The site on this CoA-binding domain-containing protein poses a problem of mixed chemistry. Nonpolar side chains lie among charged groups and loop backbone, so a binder must cover greasy surface without stranding polar atoms away from water. The structures and binding changes described here all come from a computer model's assessment of predicted interfaces, not from measurement.

Target: MVDWQPRDAIDFMLDDCDTWAVVGLSGDPTRTAYSIAALLQRRGKRIVPIHPDGASGQLEVLGEKAYPTLADVPFPIDVVDVFRRSEAAGQFADEAVQIGAKGVWLQLGVVDAGAFERTTAAGLHMVMDTCPAIEWAGVPDDQSGGSGGGASGCGSGVGVEPGNGSGMSGPGSGMPPG

Starting 70-residue minibinder: MSEEYEVLEEAMEFLEAYENGEDYSKIDRERYQRIYVGLIAIAMGTDDPEIKELIKFIQRKFYELEYDED

Predicted structure:
């Protein structure tokens, strides 16, 4: 029986990783990816929006420059976090291996058993069919997150409902956007 | 607390319609998103396995709306 949500992989990505490329993150605040990206920022992660609209070079989401592909990101990525249908998810897991990421997170309802086998065989951590919001449920903000540093890179705010969330404190070890 | 109650009430209405075999295919993206993200916000405030299971149930029924850009 293959465990698609290994506790050690969850803990590693939530506690020890900092830079999260969020695939499927557009500027549309009604999308789940937007709300989860804001949550990641509140917990101290640097988010990197990955969406075709990033090809314009002008899209910013939650204060971070968006890129059209993972390969276009000019700095290291720790976690590739995928909000795409299952049939499309495996290619992003494969790209995460190619760019040298540390982990792959497929969101709720996103499952690709073949990609799970390939990605973990390559030495990356991987989880599927879960969400940081679910795994952090009941966990105080000061116990989670990567570095836990008090930085202000993308504005203020807290991860909350979609619709009008604006920035949250999110230290990044990478390049600041904009 | 009234916003959380409204989200739970909407989610329970959806679940009840599903259990009764009613057609819920007309829920638009904004209503789905409000329910789904609202349930996530509730889950962040409590470690309630019933809320987590409701989130998964709702998401699976609206998978196409969640990932319709693909």
């Amino acid at each position: 029986m293959v465990d698609w949500q290994p506790r050690d992989a969850i803990d590693f990505m939530l506690d020890d990783c900092d830079t999260w490329a969020v695939v499927g993150l557009s500027g549309d605040p009604t999308r789940t990816a937007y709300s989860i990206a804001a949550l990641l920022q509140r917990r101290g992660k640097r988010i990197v929006p990955i969406h075709p609209d990033g090809a314009s070079g002008q899209l910013e989401v939650l204060g971070e420059k968006a890129y059209p592909t993972l390969a276009d990101v000019p700095f290291p990525i720790d976690v590739v976090d995928v909000f795409r249908r299952s049939e499309a998810a495996g290619q992003f897991a494969d790209e995460a291996v190619q760019i040298g990421a540390k982990g792959v997170w497929l969101q709720l309802g996103v499952v690709d058993a073949g990609a799970f086998e390939r990605t973990t065989a390559a030495g990356l951590h991987m989880v599927m069919d879960t969400c940081p919001a679910i795994e952090w449920a009941g966990v105080p903000d000061d116990q989670s997150g990567g570095s836990g540093g008090g930085a202000s890179g993308c504005g203020s705010g807290v991860g909350v409902e979609p619709g009008n969330g604006s920035g949250m404190s999110g230290p990044g070890s990478g390049m600041p956007p904009g | 607390m009234s916003e959380e109650y409204e989200v739970l009430e909407e989610a329970m209405e959806f679940l009840e319609a599903y259990e009764n075999g009613e057609d819920y295919s007309k829920i638009d993206r904004e209503r789905y998103q409000r329910i789904y993200v609202g349930l996530i916000a509730i889950a962040m405030g409590t470690d309630d396995p019933e809320i987590k299971e409701l989130i998964k149930f709702i998401q699976r029924k609206f998978y196409e709306l969640e990932y319709d850009e693909d």

All mutations are in the binder. Each variant is compared with its parent, the best design so far.

## Reversing two charges

What follows from Glu3→Lys and Arg29→Glu?

Predicted affinity falls sharply. Glu3, in helix 1, has no steady contact, while Arg29, in helix 2, lies against target Arg31. Removing that like-charge pairing looks sensible, but the model cannot place the variant reliably, leaving the cause unclear.

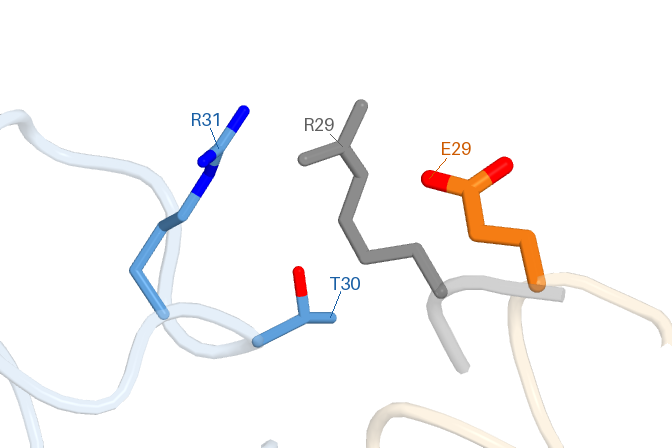
Arg29→Glu near target Thr30 and Arg31, with the old side chain gray, the new one orange and the target blue. Throughout, dashed lines are the polar contacts of just the one model drawn; the description keeps to bonds found in a majority of the models.

## Larger rings

How do Tyr36→Trp, Val37→Tyr and Asp70→Val fare?

The variant scores below the parent, and its binding mode is uncertain. Tyr36 normally rests on target Thr32 and Leu108, and Val37 grazes Ser35, so larger rings might crowd helix 2. Valine also cannot keep terminal Asp70's salt bridge to target Arg84.

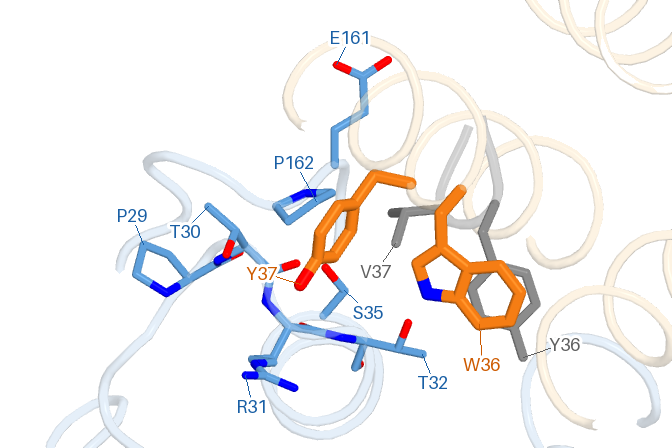
Tyr36→Trp and Val37→Tyr near target Thr32 and Ser35.

## Both ends of helix 2

Do Gln33→Glu, Ala43→Lys and Asp47→Ser help?

They are expected to hurt badly, and no dependable pose emerges. Gln33 hydrogen-bonds to target Thr32 and the Thr30 backbone, and glutamate may suffer for lacking its amide donor. Ala43 and Asp47 only brush target Ala137.

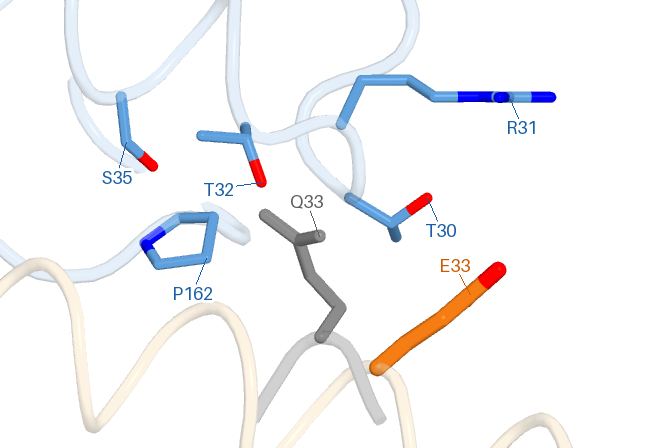
Gln33→Glu near target Thr30, Arg31 and Thr32.

## Shorter side chains

What do Glu66→Ser and Glu69→Asp change?

Predicted affinity holds about level, and the parent stays. Ser66, in helix 3, gives up a hydrogen bond to target Thr32. In the tail, Asp69 leaves target Arg31 and His51 for Arg85. The lost contacts seem dispensable in this design.

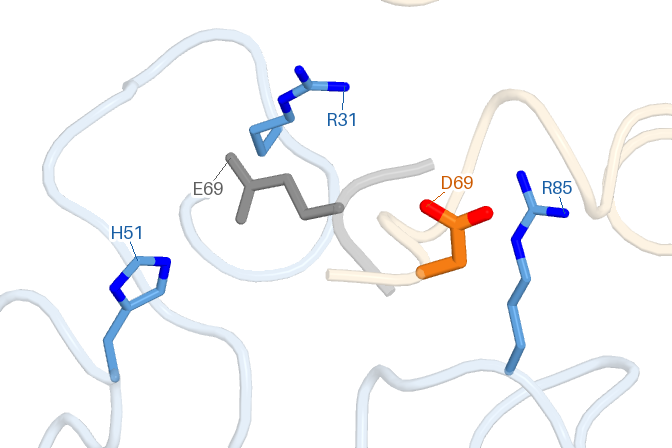
Glu69→Asp among target Arg31, His51 and Arg85.

## Nonpolar replacements

Where do Arg29→Met, Ile40→Phe and Tyr63→Leu lead?

The result is inferior by the score, with no trustworthy placement. Phenylalanine may be too bulky where Ile40 meets target Ala133, and leucine cannot reproduce Tyr63's hydrogen bond to the target's Ser86 backbone. Neither explanation is tested alone.

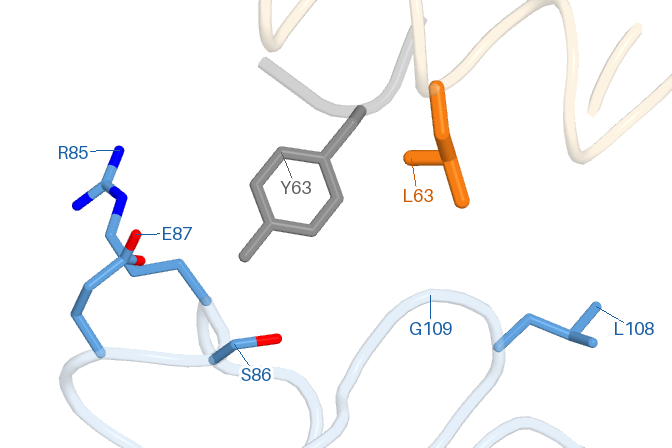
Tyr63→Leu near target Arg85, Ser86 and Gly109.

## Polar groups on helix 2

What is the effect of Val37→Ser and Met44→Glu?

The variant scores about the same and is not kept. Ser37 gains a hydrogen bond to target Ser35. Glu44 trades methionine's packing on target Ala133 and Trp136 for a salt bridge to Arg42, but sits near negative Asp141. Gains and losses plausibly cancel.

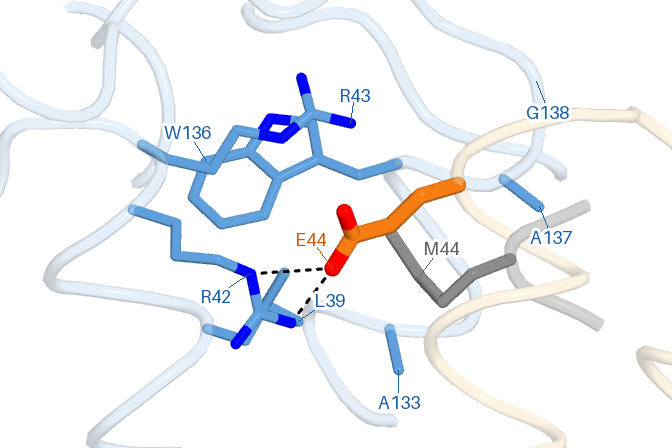
Met44→Glu near target Leu39, Arg42 and Trp136.

## Branched side chains

How does the binder respond to Ala43→Val and Met44→Leu?

Predicted affinity rises, making this the new parent. Val43 packs against target Ala137, and Leu44 keeps contact with Trp136. Both form backbone hydrogen bonds with target Gly138, and Leu44 adds one with Val139. The branched pair may seat the helix end against this loop.

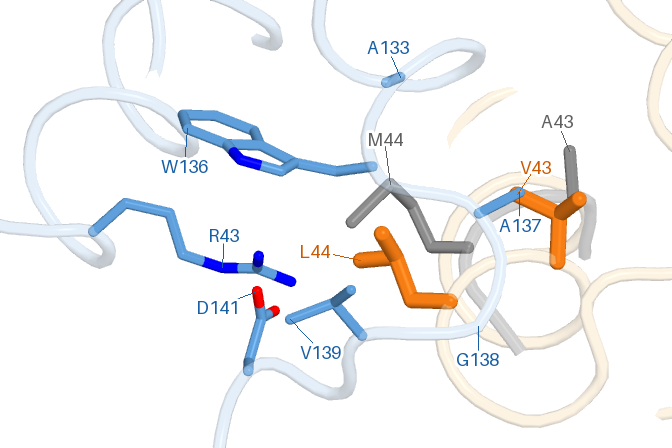
Ala43→Val and Met44→Leu near target Trp136, Ala137 and Gly138.

## An amide and an arginine

What comes of Val37→Asn and Glu53→Arg?

This pair scores above the parent and is carried forward. Asn37 hydrogen-bonds to the target's Thr30 backbone, which valine's side chain cannot do, although Leu44 slips off target Trp136. Position 53 has no steady contact either way, so any contribution is probably indirect.

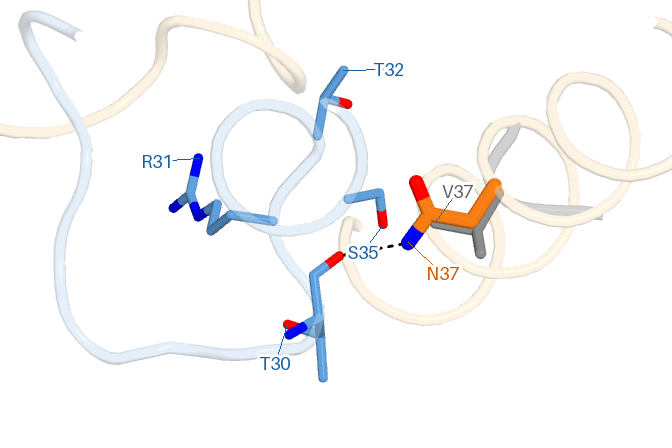
Val37→Asn near target Thr30 and Ser35.

## Along helix 3

What happens with Lys52→Arg and Gln59→Ile?

They are expected to help, and both are kept. Arg52 retains packing on target Ile134, bonds to its backbone and forms a salt bridge with Glu135. Ile59 exchanges a hydrogen bond to the target's Leu108 backbone for nonpolar contact spanning Leu108 and Ile134. The pose shifts, and either mutation could be responsible.

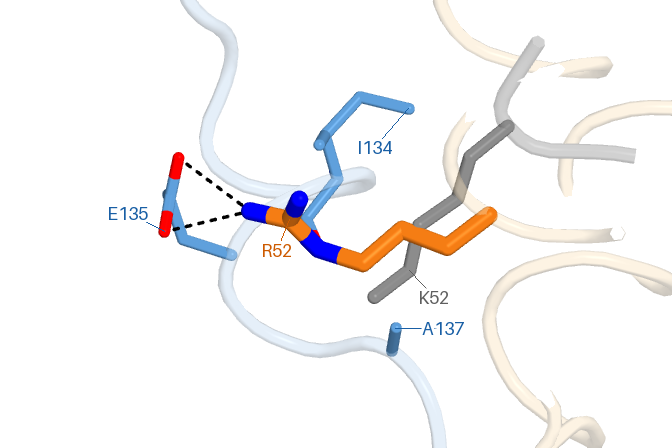
Lys52→Arg beside target Ile134, Glu135 and Ala137.

## Conservative substitutions

How do Tyr24→Phe, Arg52→Lys and Glu66→Asp compare?

The variant scores far below the parent. Lys52 leaves target Ile134 and Glu135 for Val139 and Pro140, and the binder shifts, losing its backbone bonds to Gly138. Asp66 still holds target Arg31 and Thr32, and position 24 makes no steady contact, so losing arginine is the likeliest cause.

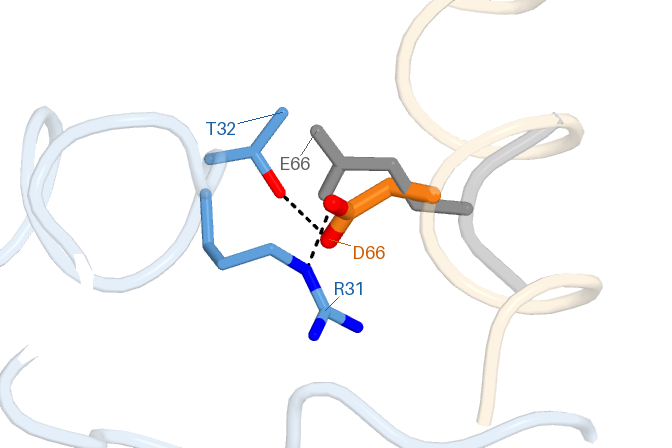
Glu66→Asp beside target Arg31 and Thr32.

## Moving the aromatics

What do Leu44→Tyr, Phe62→Leu and Tyr63→Lys do?

Predicted affinity drops steeply, and the pose becomes uncertain. Tyrosine may overfill Leu44's place by target Ala133 and Trp136. Lysine puts a charge where Tyr63 now packs among target Phe83, Leu108 and Cys131. Phe62 only skims target Thr32.

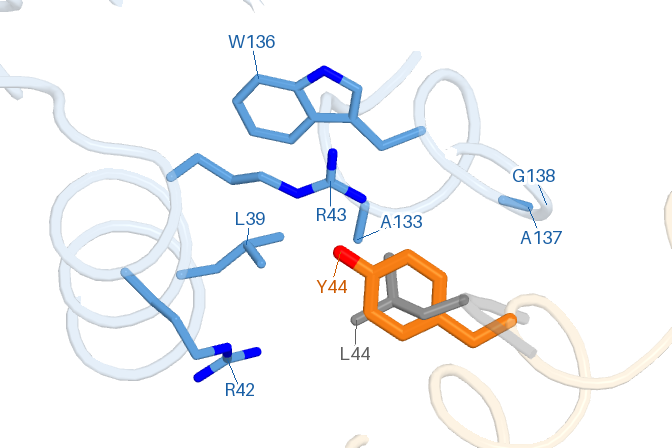
Leu44→Tyr near target Leu39, Ala133 and Trp136.

## Positions 32, 44 and 63

Do Tyr32→Trp, Leu44→Met and Tyr63→Asn suit the site?

The combination is much inferior by the score. Met44 keeps only target Ala133, and the shifted binder loses backbone bonds to Gly138. Asn63 bonds to the target's Leu108 backbone but seems too short to preserve tyrosine's packing. Trp32 finds no steady partner.

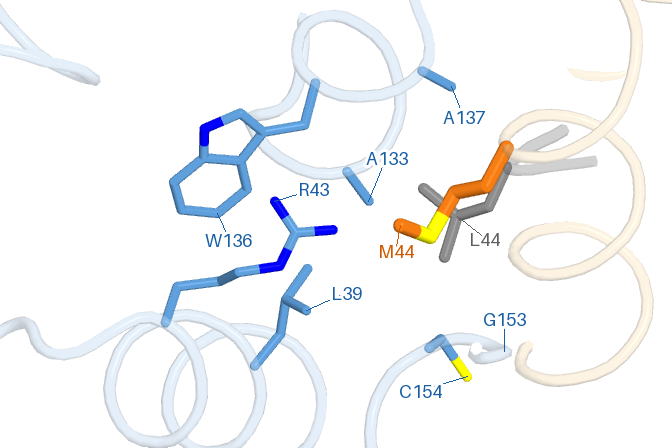
Leu44→Met near target Ala133 and Trp136.

## A hydroxyl and a proline

What results from Tyr36→Phe and Pro49→Arg?

Predicted affinity falls. Phe36 keeps target Thr32 and Ser35 and adds Ile36, while position 49, in helix 3, stays out of contact. These local contacts do not explain the decline, though Val43 and Leu44 lose their backbone bonds to target Gly138.

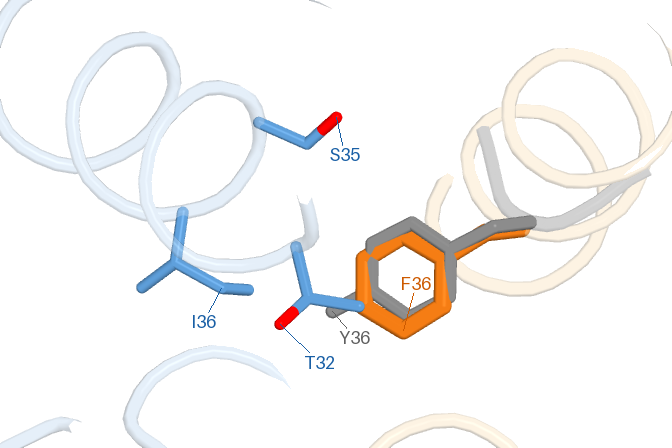
Tyr36→Phe against target Thr32, Ser35 and Ile36.

## Edge positions

Do Asp47→Arg and Ile55→Leu matter?

They are expected to hurt considerably. Arg47, in the loop after helix 2, merely grazes the target, and Leu55 loses a faint contact with target Ile134. The damage may be indirect: the pose moves, parting Val43 from its bond to target Gly138 and Ile59 from Ile134.

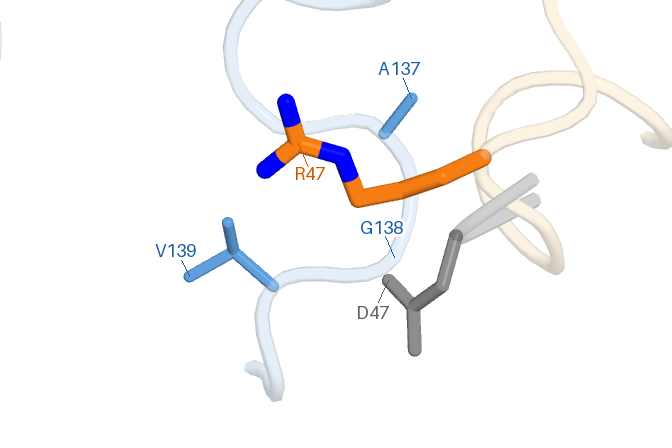
Asp47→Arg near target Ala137, Gly138 and Val139.

## Helix 3 and the tail

How does Lys56→Arg with Tyr67→Leu turn out?

It scores below the parent. Arg56 adds a salt bridge and a hydrogen bond with target Asp129. Leu67, however, retains only target Arg85, forfeiting tyrosine's packing on Phe83, Arg84 and Val110 and its bond to the Leu108 backbone. That loss probably outweighs the gain.

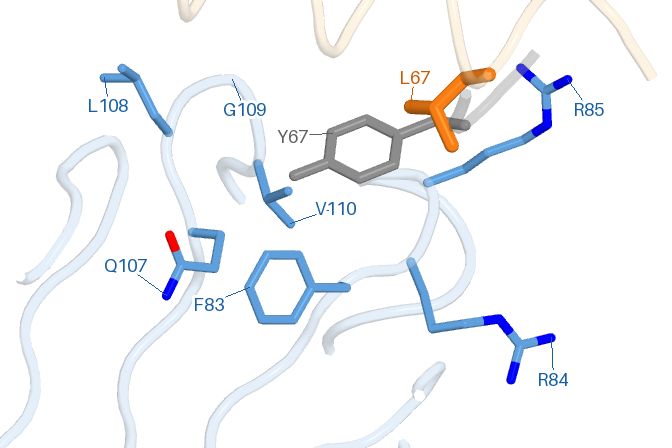
Tyr67→Leu among target Phe83, Arg84, Arg85 and Val110.

## Positions 56, 63 and 66

What about Lys56→Arg with Tyr63→Gln and Glu66→Asp?

This variant is superior by the score and becomes the parent. Arg56 again engages target Asp129, now with Tyr67 intact. Gln63 keeps packing on target Thr32 and Leu108 and hydrogen-bonds to Gln107. Asp66 preserves glutamate's contacts and adds a backbone bond to target Arg31. Arg56 and Asp66 each appeared in a lower-scoring variant, so context evidently matters, and no single mutation earns the credit.

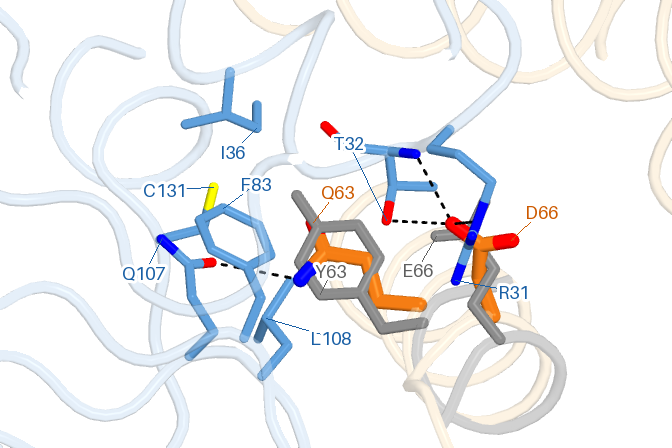
Tyr63→Gln and Glu66→Asp near target Arg31, Thr32, Gln107 and Leu108.

## Proline and alanine

What follows Asn37→Pro and Asp66→Ala?

Predicted affinity plunges, and the model finds no convincing pose. Proline removes Asn37's current hydrogen bond to target Ser35 and may kink helix 2. Alanine removes the carboxylate that engages target Arg31 and Thr32. Either could be to blame.

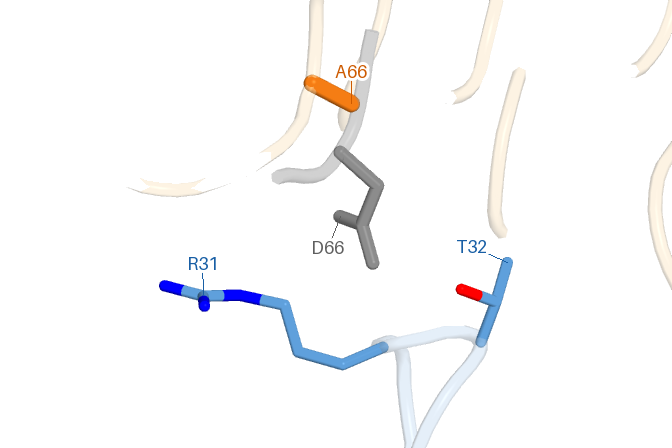
Asp66→Ala beside target Arg31 and Thr32.

## What the target wants

The best design carries Val37→Asn, Ala43→Val, Met44→Leu, Lys52→Arg, Glu53→Arg, Lys56→Arg, Gln59→Ile, Tyr63→Gln and Glu66→Asp. It scores far above the start, with a confidently modelled interface.

Final sequence: MSEEYEVLEEAMEFLEAYENGEDYSKIDRERYQRIYNGLIAIVLGTDDPEIRRLIRFIIRKFQELDYDED

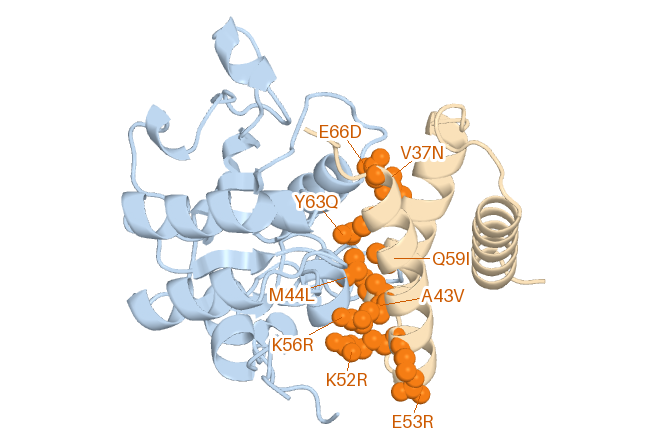
The final complex, with the target pale blue, the binder pale orange and changed side chains as orange spheres.

The predictions favor aliphatic side chains at binder positions 40, 43 and 44, against target Ala133, Ile134 and Trp136, and at 59, against Leu108. They also favor keeping the backbone bonds to target Gly138, which several lower-scoring variants lose. Arginines at 52, 56 and 60 suit target Glu135 and Asp129, while aspartate at 66 suits Arg31 and Thr32. Amides at 33, 37 and 63 supply hydrogen bonds, and tyrosines at 36 and 67 supply broad packing.

Because every variant combines mutations, the cautions are tentative. The predictions argue against extra bulk at 36, 40 or 44, proline within helix 2, lysine at 52 or 63, alanine at 66 and loss of the tyrosine at 67.